# Editing an antibody Fv against the NIP7 pre-PUA domain

This site on the 60S ribosome subunit biogenesis protein NIP7 pre-PUA domain-containing protein posed a problem of mixed chemistry. Charged and polar loops ran beside hydrophobic side chains on strands and helices, so a binder had to cover nonpolar surface while compensating any polar groups it shielded from water.

Target sequence: MKRIKSRDVYAMLEYYGIKKRINAIFFVTEGGKVFMIPEYIDIPAKIYSVGLCIGKIEKEGFRFTIEGAQIFYNLATKQILELNDEQLYDWVRGINTKVNVKDGYYILKYKDDIVGGGKVKNGVLWNFVKKNRRIKKL

Starting Fv: VH: EVQLLQSGAELVRPGALVKLSCKASGFIYTNYTIHWVKQRPEQGLEWFGWISMLNGAVIYDPKFQGKASITADTSSNTAYLQLSSLTSEDTAVYYCAGRDRKNPGKVYWGQGTSVTVSS VL: DVLMTQTPLSLPVSLGDQASISCRSSQSLLHIFGIYAIEWYLQKPGQSPKLLIYKVSKLASGVPDRFSGSGSGTDFTLKISRVEAEDLGVYYCFQRDFVPGTFGGGTKLEIK

Predicted complex (target, then binder):
Amino acid sequence: MKRIKSRDVYAMLEYYGIKKRINAIFFVTEGGKVFMIPEYIDIPAKIYSVGLCIGKIEKEGFRFTIEGAQIFYNLATKQILELNDEQLYDWVRGINTKVNVKDGYYILKYKDDIVGGGKVKNGVLWNFVKKNRRIKKL
Amino acid sequence: EVQLLQSGAELVRPGALVKLSCKASGFIYTNYTIHWVKQRPEQGLEWFGWISMLNGAVIYDPKFQGKASITADTSSNTAYLQLSSLTSEDTAVYYCAGRDRKNPGKVYWGQGTSVTVSS
Amino acid sequence: DVLMTQTPLSLPVSLGDQASISCRSSQSLLHIFGIYAIEWYLQKPGQSPKLLIYKVSKLASGVPDRFSGSGSGTDFTLKISRVEAEDLGVYYCFQRDFVPGTFGGGTKLEIK
């Protein structure tokens, strides 16, 4: 894991219309996972040493984790995809779902909740919910 | 007891460069940050950024990036603020402030360094 | 930048009065992990600033309990229950949720 300059992180976040910067430093793994370490927050010491994973650098763009999406949602001005009831049901079950938006990366919203970050390709929202977080039935 | 000792007053000409120092002593925990703050005469406080004294990571106010350079020598517990291309607007007192990442209620201020830019 | 607007700019008091200083942010501050990074400082003439309040409402070490802080979202308040001579000076609020960290313009607490 190595330091990444804040400006390089925010250059990627500009895709979501994010212009304001959180008071934190950033690291990146060889696999492209981006971690954020705030100046200080009253949180467990382990998180202080490794930070919070906010997303992943992929070939075609930056994809938020649910944690990153929740933190940065209020700073974002675009690339917000509102899910309907059926799309949310698919999302939480780990099922790819059809959407009517341009290909790209999105912060996913359902009503007042931020439910993750996702990639749309060919009218399909691809699911990155980890298996142990999936709801097998509602 | 934590103390921050700043370098002495500076009288410099416009266009010059100055490097201010802030030496920290008495931090029990090594993961601390040094912040730099500007105060023009009879005006408010303006934050420049901070440096981690553990790993040298720096956060700047974008407006001062290029004007200000924040560095550290962590082996001597000394942070530096370098100001370039000085103008009369840079005439101010410059404070350093030390913050312990595990104790947010304790902030330690240096005594301030007066910088006067005169033609 | 997050603009921190303090009111009033000048607050004349008699010793023993209650004092209240308001700080309003130009946007909702982050409530990350249930914490706002709002601080209050006092600067006396010729001195460095001194931390009074951190995390909105927590007293810094050695600060008398006549000081209190409150607020959320965009609206934050510092109160002094009984002003003493040692409380005179300029008060600043400060947010450090966002880069750049920003101070309010200051409130001068002074004798009538």

All structures and binding effects described here were computed, not measured. The prefixes H: and L: mark the binder's heavy and light chains, and unprefixed residues belong to the target. Numbering is sequential along each chain. Each design was made from the template, the best design up to that point.

## CDR-H2, CDR-L1 and the acidic loop

The first design combined H:W50K + L:F33V + L:D97Q. H:Trp50 had hydrogen-bonded to Asn23 and lain against Ile25 and Glu39, L:Phe33 had touched Ile43 and Leu52, and L:Asp97 had paired backbones with Asn23. With these edits, the binder was predicted to grip the target worse. No reliable pose emerged, so the loss of aromatic surface was only a possible cause.

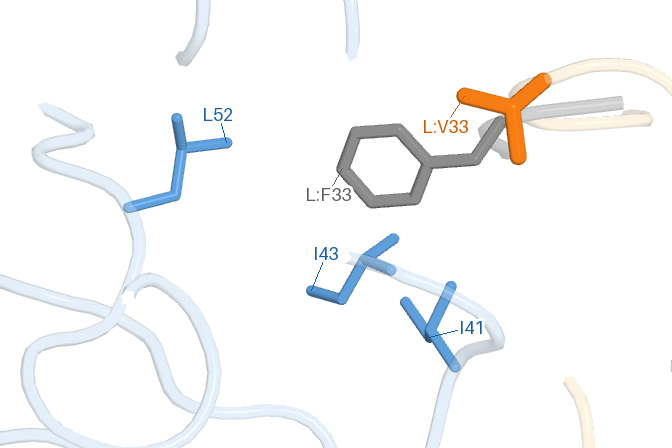
L:F33V laid onto the template's pose near Ile41, Ile43 and Leu52, with the old side chain gray, the new one orange and target residues blue. Dashes in these pictures mark polar contacts in a single prediction; the text counts only contacts that most of the models share.

H:A57S + H:R99T changed an alanine resting on Arg3 and Ile25 and an arginine that formed a salt bridge with Glu39 and a hydrogen bond to Tyr40. The computed outcome for binding was essentially no change, and the template was kept. The new side chains could not be placed with confidence, leaving this tolerance unexplained.

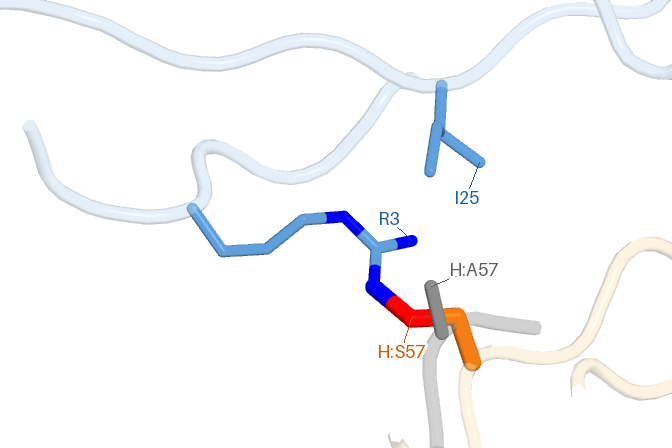
H:A57S beside Arg3 and Ile25.

H:T33W + H:P104W replaced a threonine hydrogen-bonded to Glu39 and a proline lying against Tyr40. As a variant of the template, this was a weaker predicted binder. Its pose was uncertain, but either bulky indole may have crowded the target's acidic loop.

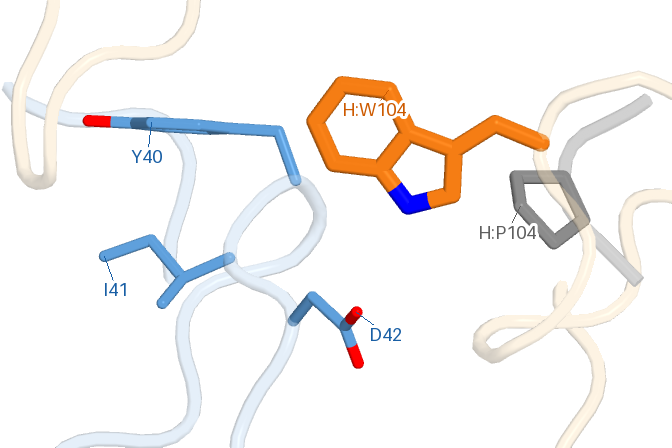
H:P104W beside Tyr40, Ile41 and Asp42.

L:F33V alone shortened the side chain that met Ile43 and Leu52. Predicted affinity after this edit was reduced. Although no dependable pose was obtained, valine plausibly reached less of this hydrophobic patch than the phenyl ring had.

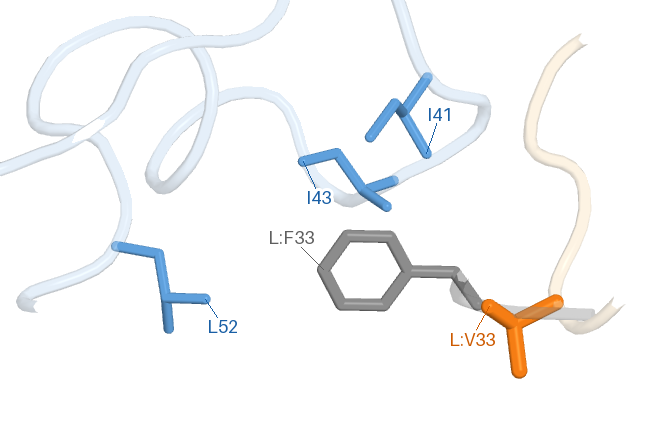
L:F33V laid onto the template's pose near Ile41, Ile43 and Leu52.

H:N55D + H:I59T + L:F33Y altered the same phenylalanine, an asparagine that grazed Ile25 and Phe27, and an isoleucine set against Ala24 and Ile25. The binder was expected to hold the target less well. Its geometry was unresolved, but each edit added charge or polarity near nonpolar surface, where shedding water may have been costly.

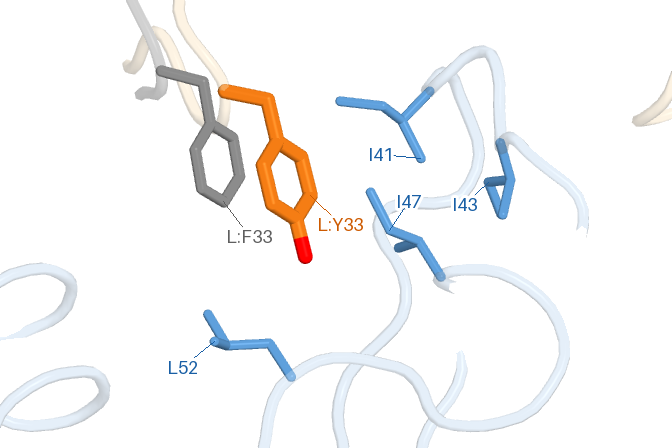
L:F33Y with Ile41, Ile43, Ile47 and Leu52.

## The strand face and the surroundings of Tyr40

H:N55Y + L:R96L was next applied to the starting Fv. H:Asn55 had only brushed Ile25 and Phe27, whereas L:Arg96 had formed a salt bridge with Glu39 and hydrogen bonds to Tyr40 and, through its backbone, Asn23. The modelled outcome was an improvement, and this design became the template. H:Tyr55 covered Ile25, Phe27 and Ile37 and hydrogen-bonded to the Ser49 backbone, while L:Leu96 kept the backbone bond and nestled against Asn23. Added nonpolar burial probably outweighed the lost salt bridge, although the edits' contributions were not separated.

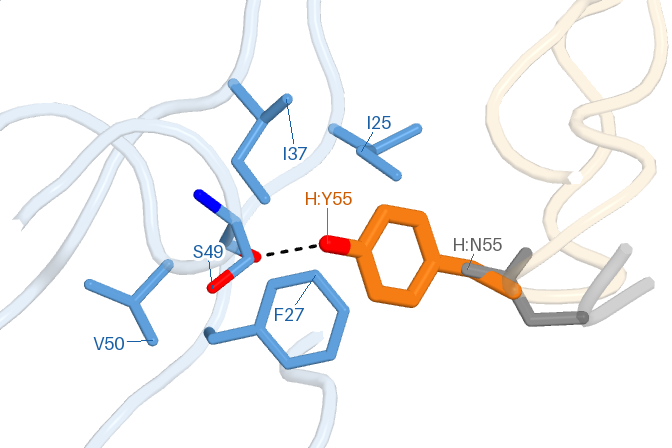
H:N55Y with Ile25, Phe27, Ile37, Ser49 and Val50.

H:P104L replaced the proline adjoining Tyr40. This variant was a stronger predicted binder and was carried forward. H:Leu104 reached both Tyr40 and Asp42, and H:Trp50 gained contact with Ala24 and Glu39, although H:Arg99 lost its salt bridge. Leucine may have fitted a space that proline underfilled and that the earlier tryptophan perhaps exceeded.

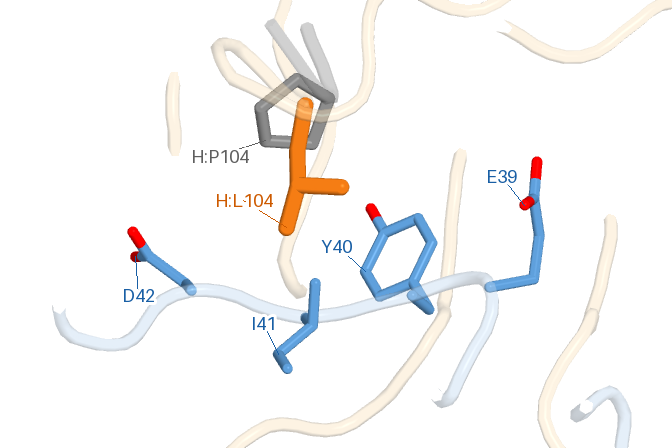
H:P104L beside Glu39, Tyr40, Ile41 and Asp42.

H:A57V + L:E39D enlarged an alanine touching Ile25 and shortened the binder glutamate that touched and hydrogen-bonded to Tyr40. Computed affinity was greatly reduced. H:Val57 contacted Arg3 and Ile25, and L:Asp39 kept the hydrogen bond but no longer packed against Tyr40. H:His35 also lost its hold on the target's Glu39. Either size change could have shifted how the acidic loop was seated.

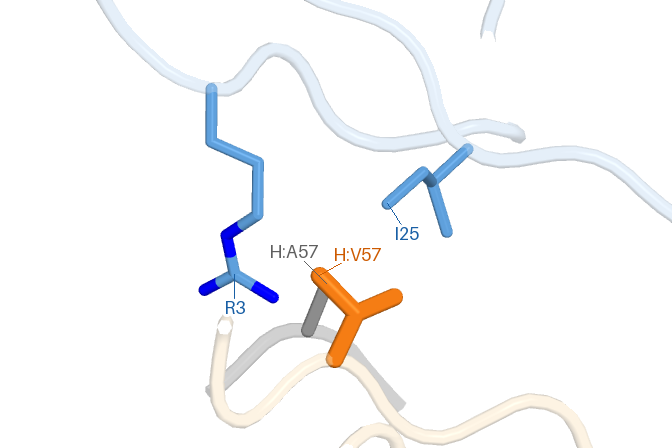
H:A57V beside Arg3 and Ile25.

H:L104I exchanged the leucine against Tyr40 and Asp42 for its isomer. With this edit, the binder was predicted to grip the target worse. H:Ile104 touched the same residues, while the Glu39 salt bridge passed from H:Arg101 to H:Arg99 and H:Tyr55 lost a backbone bond to Arg3. These contacts gave no clear explanation, though branching nearer the backbone may have suited CDR-H3 less well.

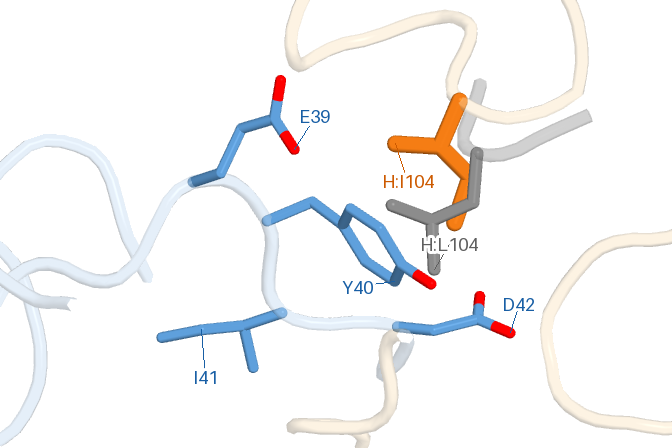
H:L104I beside Glu39, Tyr40, Ile41 and Asp42.

## Around Asn23 and Glu39

The next design carried H:V58A + L:D97L + L:G101L. H:Val58 had made no persistent contact, L:Asp97 had paired backbones with Asn23, and L:Gly101 had scarcely reached that residue. The predicted outcome was an improvement, and all three edits entered the template. L:Leu101 packed against Asn23, L:Leu97 preserved the backbone pairing, and the H:Ala58 backbone hydrogen-bonded to Arg3. H:Arg99 also regained its salt bridge with Glu39. Closer enclosure of Asn23 may have helped, but no edit was tested alone.

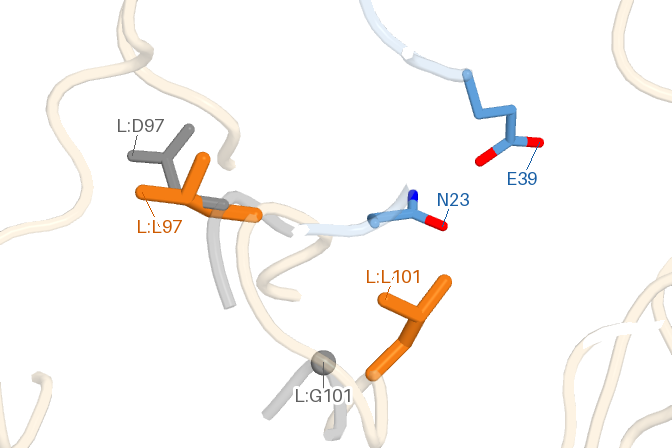
L:D97L + L:G101L with Asn23 and Glu39.

H:T30K + H:T33S + H:R101L followed. H:Thr30 had lacked a stable partner, H:Thr33 had touched and hydrogen-bonded to Glu39, and H:Arg101 had bonded to the backbones of Pro38, Glu39 and Tyr48. This variant was modelled as about equally effective and was not adopted. H:Lys30 remained unengaged, H:Ser33 kept the hydrogen bond, and H:Leu101 leaned on Glu39. The arginine's bonds may have done little more than repay its desolvation.

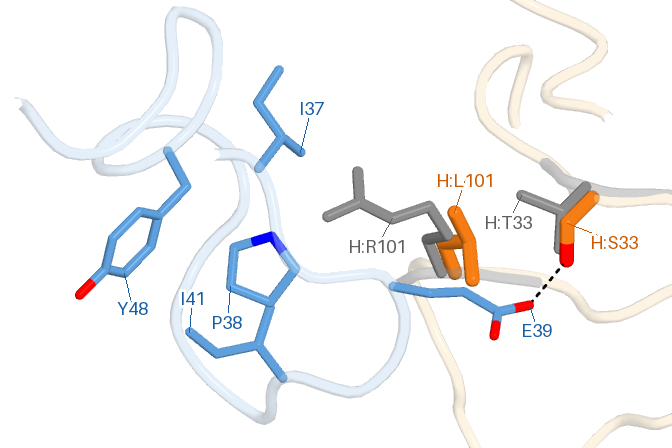
H:R101L + H:T33S with Ile37, Pro38, Glu39, Ile41 and Tyr48.

H:T33S + H:R101L + L:I32V repeated the edits at those two Glu39 partners and trimmed an isoleucine touching Ile71. Predicted affinity was essentially unchanged, and the template stood. H:Ser33 and H:Leu101 behaved as before, and L:Val32 still reached Ile71, suggesting that the smaller residues preserved the contacts that mattered.

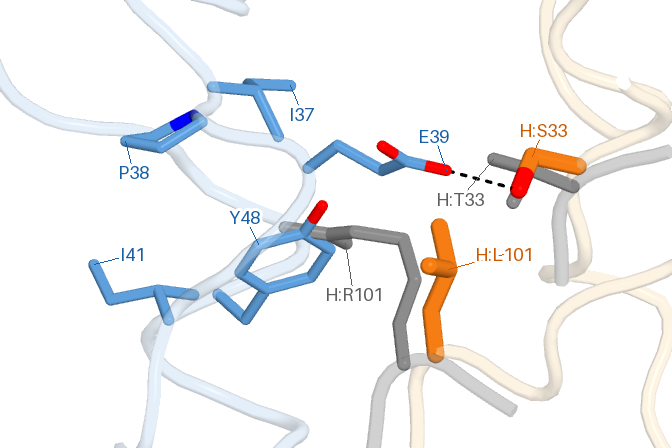
H:R101L + H:T33S near Ile37, Pro38, Glu39, Ile41 and Tyr48.

H:L104I + L:L101K replaced the leucines lying against Tyr40 and Asn23, respectively. The binder was predicted to grip the target far worse. H:Ile104 still touched Tyr40, and L:Lys101 traded the Asn23 contact for a salt bridge with Glu39, which lost its hydrogen bond from H:Thr33. H:L104I alone had cost less on an earlier template, so the lysine probably added a penalty, perhaps by burying charge among Glu39's existing partners.

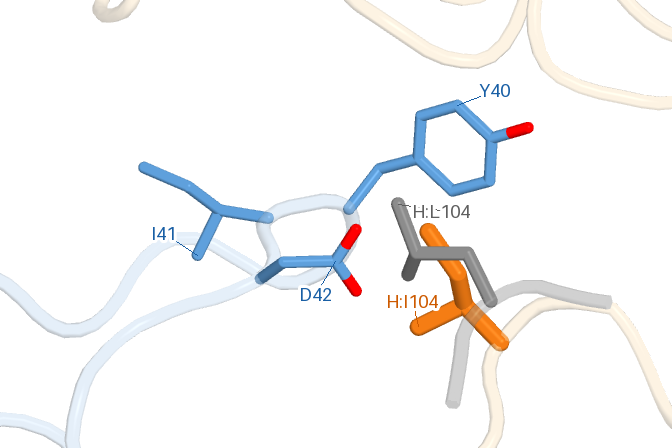
H:L104I beside Tyr40, Ile41 and Asp42.

## CDR-L1 and Ile71

H:T30K + L:H31D + L:I32V changed the unengaged threonine, a histidine that touched Tyr40 and bonded to its backbone, and the isoleucine against Ile71. The computed outcome was no appreciable change, and the edits were not kept. L:Asp31 still touched and hydrogen-bonded to Tyr40, L:Val32 met Gln70 and Ile71, and H:Lys30 found no lasting partner. Similar contacts apparently stood in for the old ones.

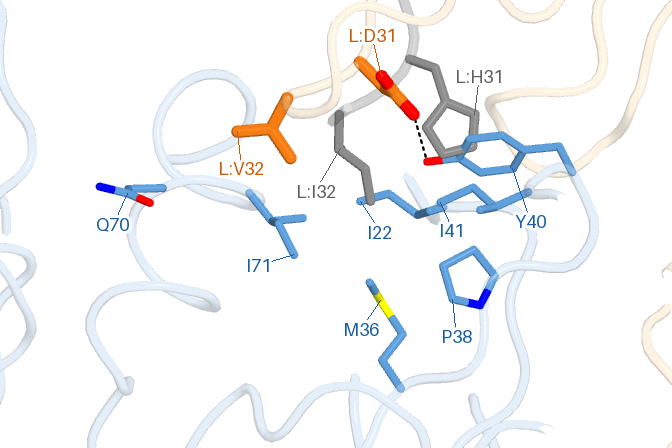
L:I32V + L:H31D with Ile22, Met36, Pro38, Tyr40, Ile41, Gln70 and Ile71.

L:I32V alone removed a carbon from the side chain facing Ile71. As a variant of the template, it was predicted to be about as effective a binder and was not adopted. Valine maintained the contact, so the extra carbon probably contributed little.

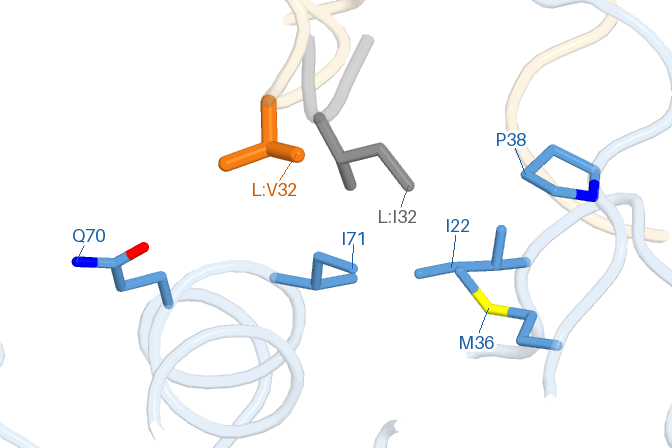
L:I32V with Ile22, Met36, Pro38, Gln70 and Ile71.

## The whole interface

The best design carried H:N55Y + H:V58A + H:P104L + L:R96L + L:D97L + L:G101L. It was predicted to bind far better than the starting Fv, and its interface was modelled with confidence.

Final Fv: VH: EVQLLQSGAELVRPGALVKLSCKASGFIYTNYTIHWVKQRPEQGLEWFGWISMLYGAAIYDPKFQGKASITADTSSNTAYLQLSSLTSEDTAVYYCAGRDRKNLGKVYWGQGTSVTVSS VL: DVLMTQTPLSLPVSLGDQASISCRSSQSLLHIFGIYAIEWYLQKPGQSPKLLIYKVSKLASGVPDRFSGSGSGTDFTLKISRVEAEDLGVYYCFQLLFVPLTFGGGTKLEIK

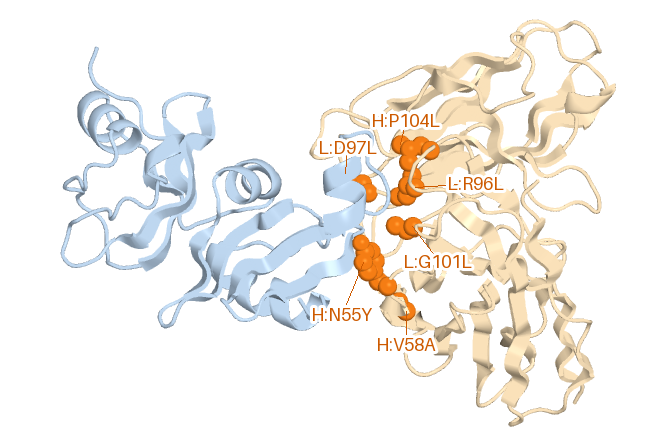
The final complex, with the target pale blue, the binder pale orange and side chains that differ from the start as orange spheres.

The predictions favored nonpolar packing around a retained polar core. The clearest preferences, from single edits, were for H:Leu104 over proline or isoleucine against Tyr40, and for L:Phe33 over valine near Ile43. Combined edits supported an aromatic H:Tyr55 across Ile25, Phe27 and Ile37, and L:Leu96, L:Leu97 and L:Leu101 in the loop whose backbone bonded to Asn23. In the core, H:Thr33, H:His35 and H:Arg99 offered hydrogen bonds or positive charge to the target's Glu39, L:Glu39 bonded to Tyr40, and H:Trp50 spanned Asn23, Ile25 and Glu39.

The models tolerated L:Val32 and, in combinations, H:Ser33, H:Leu101 and L:Asp31. They disfavored designs that added polarity beside the hydrophobic patches, placed paired tryptophans at the acidic loop, combined H:Val57 with L:Asp39, or included L:Lys101, although each of these warnings rested on grouped edits. Overall, predicted binding favored well-fitted side chains over additional salt bridges to Glu39.